# Substitutions in a minibinder against a GIY-YIG domain-containing protein

The target was a bacterial GIY-YIG domain-containing protein.

Target sequence: MRHSYVYILINETNTVLYIGVTNNLIKRIYQHKMKLASGFTSKYNVNKLIYYEIYEDITEAIKREKQLKGGSRKKKIDLIIKSNPNFTDLYQEIASS

Starting binder sequence: MSEFARRAQEAMNEILKMNFTLEQIKAMLKAMKPVGRKAERVFEEAKREAEGDPELAREVEEAIGLFWKLMLVLFGKLKKEGKELEREEAAQ

A model of the two together, with the target as the first chain:
């Protein structure tokens, strides 16, 4: 069974959010990280993984993605802070399993 | 874990202990993008070649998963060190 993931990325200055869905979180996060614009800290480098949810059903993941995109920025931040208050990049967590 | 996967992980662990100059880090990050694209094409071929052989297909998927894990970890190390070295240069 292949899992589906809803995930949230943020840039280094914690100002720009991106929400996506994938069936391969590690590969997708790598792809986002390889979209480097200019320098290491550009605001256009939205690639720090700060949140994800795991689903067995892609339809539920897509529904959740739409729900998150439709919500306010504050609701997203409040959700993220509950599990990741320091906005730590979770890439090591997903790479170490 | 296959013997190939074990050896690949050990090689990556040694790379993660190394110290690179800022110029080396920039060159490595620049190369990682086309390496990733080429790897994707190779993996699609490997998946096609494994069709009809469930054991081989499973091994191919494990190798693909490991590859992306290692690339992600390498990127994290290079970016972290690159940021640190750029800060040190700016402070001089």
């Amino acid at each position: 069974m292949r899992h589906s993931y809803v995930y949230i990325l943020i840039n280094e200055t914690n100002t720009v959010l991106y929400i996506g869905v994938t069936n391969n979180l590690i590969k997708r996060i790598y792809q986002h990280k390889m979209k480097l614009a200019s320098g290491f800290t550009s605001k256009y480098n939205v690639n720090k993984l700060i949140y994800y949810e795991i689903y067995e059903d892609i339809t539920e993941a897509i529904k959740r993605e739409k729900q998150l995109k439709g919500g306010s920025r504050k609701k997203k931040i409040d959700l993220i802070i509950k599990s990741n208050p320091n906005f730590t990049d979770l890439y090591q967590e997903i790479a170490s399993s | 874990m296959s013997e190939f996967a074990r050896r690949a992980q050990e090689a990556m662990n040694e790379i993660l202990k190394m110290n690179f100059t800022l110029e080396q880090i920039k060159a490595m990050l620049k190369a990682m993008k086309p390496v990733g694209r080429k790897a994707e094409r190779v993996f699609e071929e490997a998946k096609r070649e494994a069709e009809g052989d469930p054991e081989l297909a499973r091994e191919v998927e494990e190798a693909i998963g490991l590859f992306w894990k290692l690339m992600l970890v390498l990127f994290g190390k290079l970016k972290k060190e690159g940021k640190e070295l750029e800060r040190e240069e700016a402070a001089q």

Every structure and binding effect described here was predicted by computation, not measured.

## Leu72, Trp68 and Met32 around the target's Tyr30

The first variant, L72I, left predicted binding about the same, so the starting design remained the incumbent, or best design so far. Leu72, on the binder's third helix, had packed against target Tyr30, Lys33, Tyr91 and Ile94. Isoleucine kept Tyr30 and Tyr91 and traded the others for Ile26 and Ile29, while binder Trp68 also reached Ile26. This largely hydrophobic patch apparently accepted either shape.

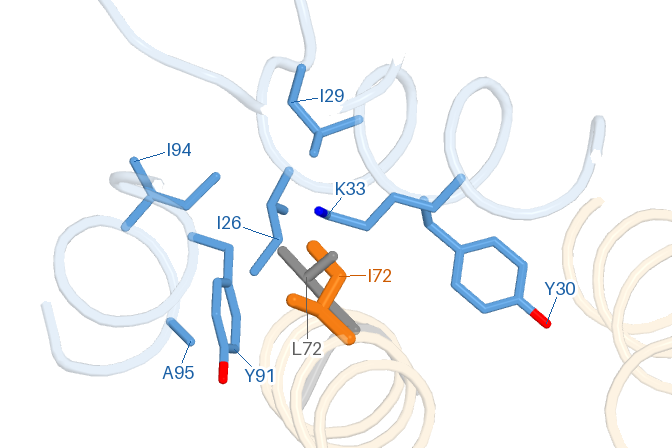
L72I, with the old side chain gray, the new one orange, and target residues including Ile26, Ile29, Tyr30 and Tyr91 blue. Only one of the repeated predictions is pictured each time, with dashes for its possible hydrogen bonds; the description keeps to bonds found in a majority of the models.

With L72S, the binder was predicted to bind more weakly. No reliable pose emerged, so the new contacts could not be read. Serine is small and polar, and probably could not cover the target's Tyr30 and Tyr91 as leucine and isoleucine had.

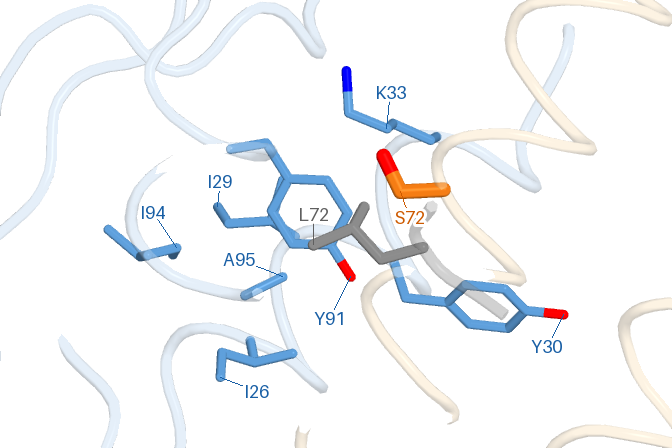
L72S among target Ile26, Ile29, Tyr30, Tyr91 and Ile94.

W68D reduced predicted binding too. One turn earlier on the same helix, Trp68 had rested against target Lys27 and Tyr30, whereas the aspartate variant could not be placed with confidence. A carboxylate might in principle pair with the lysine, but that seems a poor exchange for a broad aromatic surface.

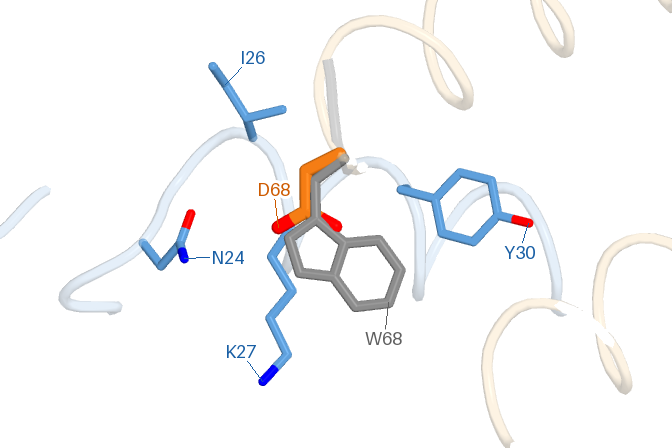
W68D, laid onto the incumbent's pose, near target Ile26, Lys27 and Tyr30.

The modelled interface deteriorated with M32V, on the binder's second helix. Met32 had touched target Tyr30 and Met34 and made a backbone hydrogen bond to Tyr30; with valine, the binding mode became uncertain. Valine's shorter reach and lower preference for helices could both have contributed.

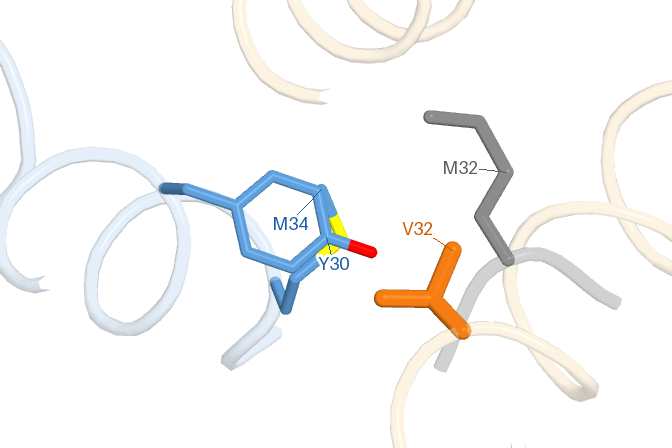
M32V beside target Tyr30 and Met34.

## Phe75 and the target's Lys33 to Leu36

F75K, made in the starting design, reduced predicted binding. Phe75, on the third helix, had lain across target Lys33, Met34 and Leu36, and the lysine variant gave no dependable structure to compare. One possibility is that, in this sequence, an added positive charge sat badly near both target Lys33 and the binder's own Lys79.

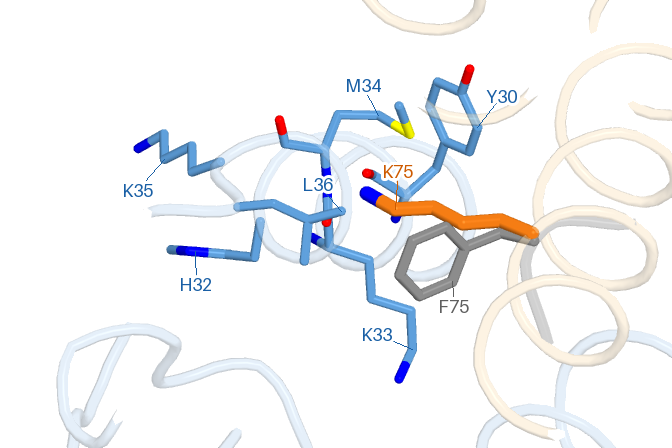
F75K, superimposed on the incumbent's pose, with target Tyr30, Lys33, Met34 and Leu36.

F75D was also predicted to bind more weakly, and again the pose was unresolved. Offering the opposite charge to target Lys33 was evidently not enough. Aspartate has very little nonpolar surface, so it probably could not replace the ring's packing against Met34 and its neighbors.

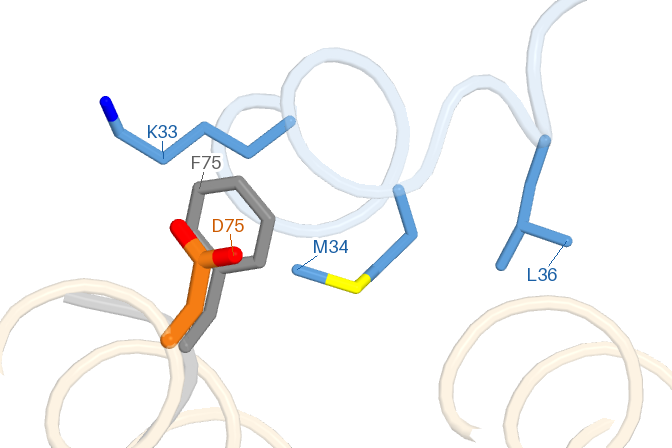
F75D facing target Lys33, Met34 and Leu36.

## The edges of the interface

E86Y made no appreciable difference to predicted binding and was not kept. Glu86, late in the binder's third helix, had touched target Phe40, and tyrosine reached both Phe40 and Thr41. Elsewhere, binder Lys79 lost its links to target Glu12 and Asn47, and binder Lys47 came near the like-charged target Arg2. The wider packing brought no net benefit.

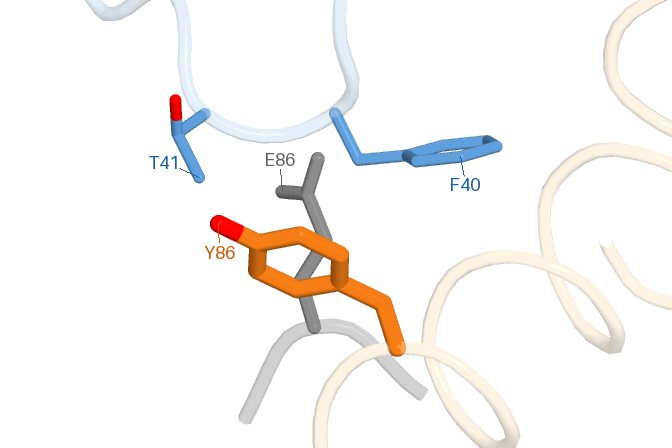
E86Y next to target Phe40 and Thr41.

Predicted binding fell with E40W. The binder's Glu40, on the second helix, had both packed against target Lys27 and formed a salt bridge with it. The tryptophan variant had no well-defined placement, plausibly because it lost a charge pair that bulk could not replace.

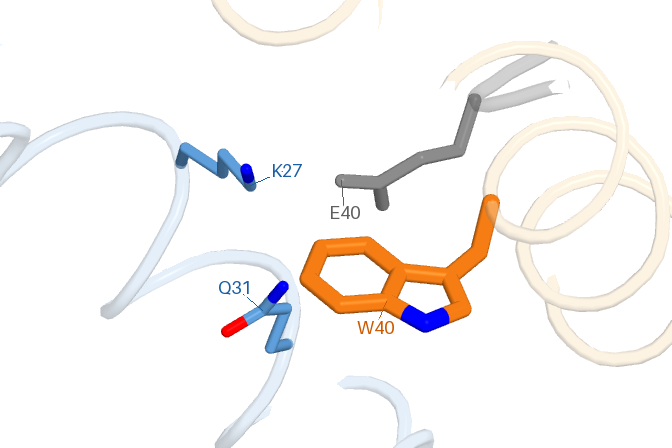
E40W alongside target Lys27 and Gln31.

K69W likewise made the modelled interface deteriorate. Lys69, on the third helix, had contacted target Ile26 and Ala95 and hydrogen-bonded to the backbone of Ser97. Lysine suits such a site because it combines a flexible hydrocarbon stem with a polar tip. A rigid indole may have been unable to do both jobs, though the variant's pose was too uncertain to tell.

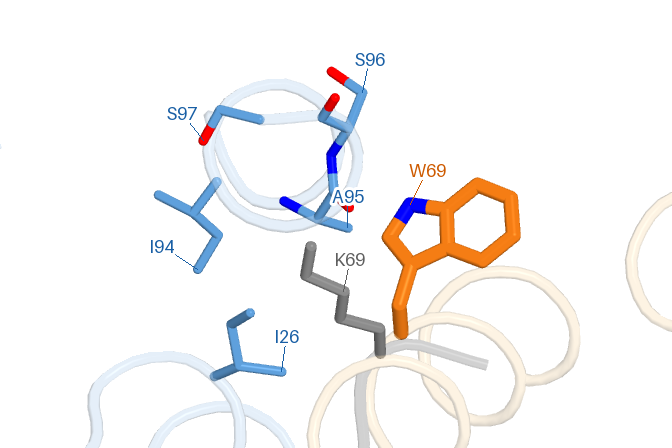
K69W near target Ile26, Ala95 and Ser97.

With G82V, predicted binding was essentially unchanged, and the starting design stayed the incumbent. Gly82, also on the third helix, had only grazed target Phe40, and valine found no lasting contact. Binder Lys33 gained a contact with target Met34, while Lys83 left target Phe40 and Lys79 released target Glu12 and Asn47. Position 82 itself seemed to contribute little.

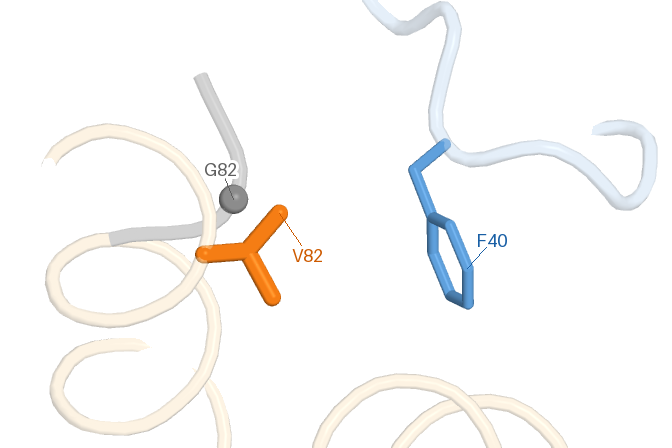
G82V with target Phe40.

## Lys79 opposite the target's Glu12 and Asn47

K79D was predicted to bind far more tightly and became the incumbent. Lys79, on the third helix, had formed a salt bridge with target Glu12 and a hydrogen bond with Asn47. Aspartate gave up both and merely brushed target Leu36 and Phe40, so these contacts did not explain the gain.

The lysine's bonds had already disappeared in E86Y and G82V at no net cost, which suggests they were worth little. Reversing the charge may also have suited the surroundings, which included target Lys33 and binder Lys83, but that remains an inference.

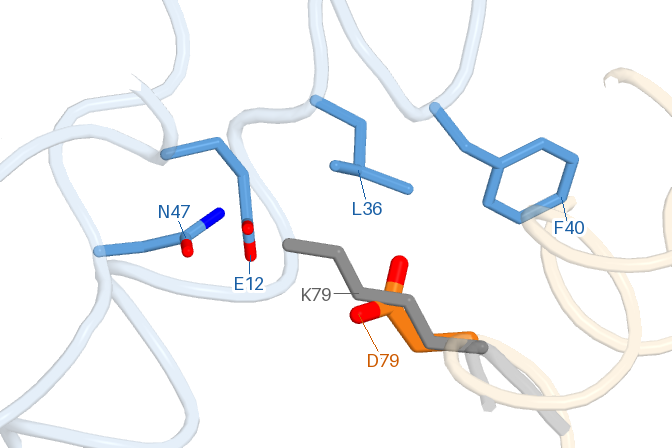
K79D amid target Glu12, Leu36, Phe40 and Asn47.

## Positions 75 and 71 against the target's central helix

F75K, now made alongside Asp79, improved predicted binding and was carried forward. Where phenylalanine had covered target Lys33, Met34 and Leu36, lysine lay along Tyr30, Lys33 and Met34 and hydrogen-bonded to the Lys33 backbone. The binder's own Lys33 picked up target Leu36, while its Ile25, Leu29 and Lys83 came away from target Phe40.

The same substitution had been harmful in the starting design, and the two backgrounds differed only at position 79, about one helical turn away. A reasonable reading is that Lys75 was repelled by Lys79 but stabilized by Asp79. Either way, the outcome of a substitution depended on the sequence around it.

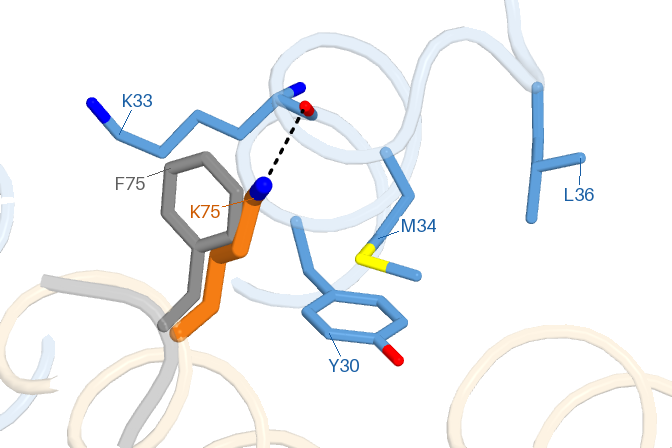
F75K against target Tyr30, Lys33, Met34 and Leu36.

K75R sharply reduced predicted binding. Arginine kept the packing against target Tyr30, Lys33 and Met34 and the backbone hydrogen bond, and binder Lys69 even added a hydrogen bond to the backbone of target Ala95. Nothing in those contacts accounted for the loss. The broad guanidinium group may have fitted less comfortably, despite carrying the same charge.

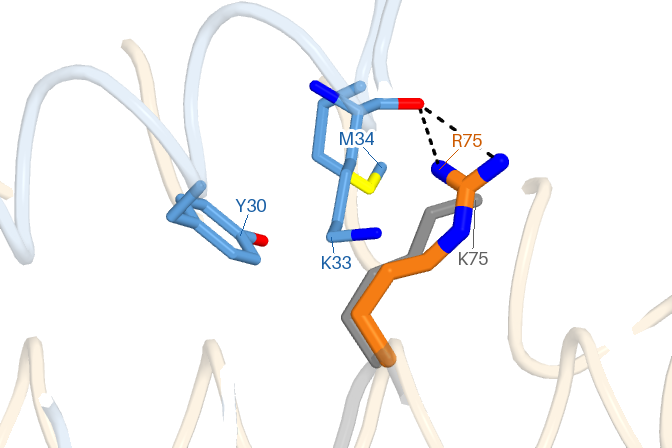
K75R beside target Tyr30, Lys33 and Met34.

The M71Y variant was predicted to bind much more weakly than the incumbent. Met71, on the third helix, had leaned on target Tyr30, and with tyrosine there was no trustworthy model of the complex. Several binder side chains converged on Tyr30, so a rigid ring probably lacked room where flexible methionine had fitted.

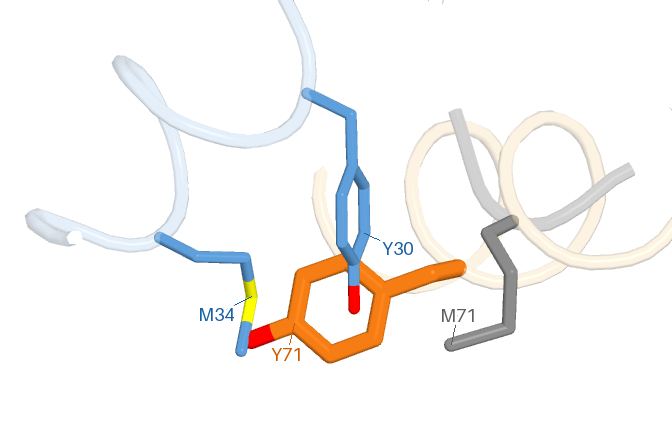
M71Y, overlaid on the incumbent's pose, with target Tyr30 and Met34.

The modelled interface improved with K75V, which joined Asp79 in the new incumbent. Valine lost lysine's hydrogen bond but still packed against target Tyr30, Lys33 and Met34. On the binder's second helix, Leu22, Ile25 and Leu29 all gained contact with target Phe40. In exchange, binder Met32 stopped packing against target Tyr30, binder Lys33 left target Leu36, and binder Leu72 left target Lys33.

A compact nonpolar residue may have supplied the packing needed at position 75 while letting the second helix settle onto Phe40. That would fit the poor results with aspartate, which is small but charged, and with the much larger arginine.

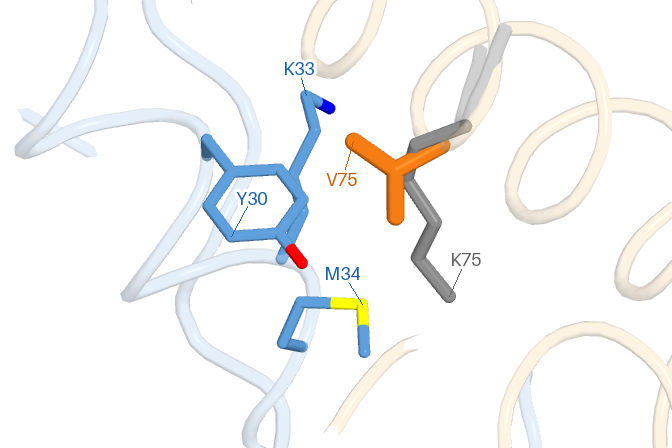
K75V facing target Tyr30, Lys33 and Met34.

## Glu40 and the target's Lys27

E40M caused a large drop in predicted binding and was rejected. Methionine still packed against target Lys27 and also reached Gln31, but could not form glutamate's salt bridge. Binder Leu22, Ile25 and Leu29 all lost target Phe40. A backbone hydrogen bond from binder Met32 to target Tyr30 did not compensate, nor did renewed packing by binder Lys33 and Leu72. Since tryptophan had also fared badly here, the negative charge was probably what mattered.

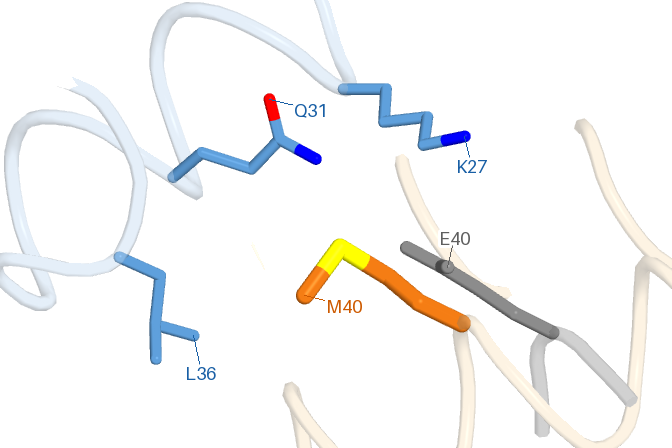
E40M with target Lys27, Gln31 and Leu36.

## The interface as a whole

The best design carried K79D and F75V, the latter reached by way of lysine. It was predicted to bind far more tightly than the start, with a confidently modelled interface.

Best binder sequence: MSEFARRAQEAMNEILKMNFTLEQIKAMLKAMKPVGRKAERVFEEAKREAEGDPELAREVEEAIGLFWKLMLVLVGKLDKEGKELEREEAAQ

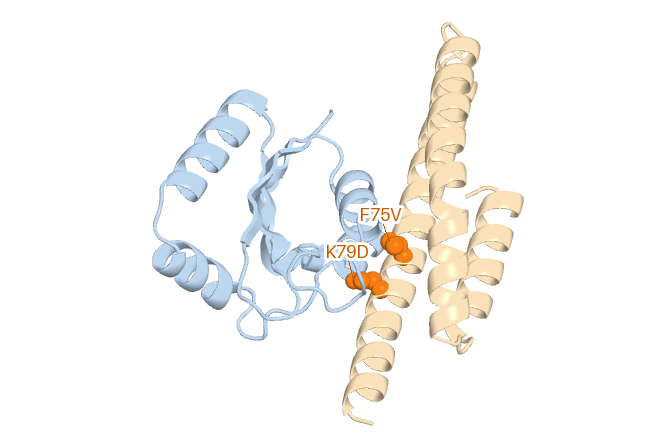
The whole complex, with the target pale blue, the binder pale orange, and the substituted side chains Val75 and Asp79 as orange spheres.

The predictions favored a hydrophobic core around target Tyr30, built from binder Trp68, Met71, Leu72 and Val75. Position 72 accepted leucine or isoleucine, position 71 preferred methionine to tyrosine, and position 75 did best with compact valine, tested alongside Asp79. On the second helix, binder Met32 covered target Met34, while Leu22, Ile25, Lys26 and Leu29 formed another patch around target Phe40.

Around that core, the predictions favored binder Glu40 paired with target Lys27, Lys69 reaching the target's C-terminal backbone, and aspartate over lysine at position 79. In the best design, Asp79 formed a salt bridge with target Lys33, although it also lay near the like-charged target Asp89. Binder Lys83 and Arg87 paired with target Glu12, and Glu86 hydrogen-bonded to the target loop at Phe40 and Thr41.

The substitutions to avoid, by these predictions, were small polar residues in the core, valine at 32, large rings at 69 or 71, and hydrophobic replacements for Glu40. At position 75, arginine was disfavored, and lysine helped only once Lys79 had become aspartate.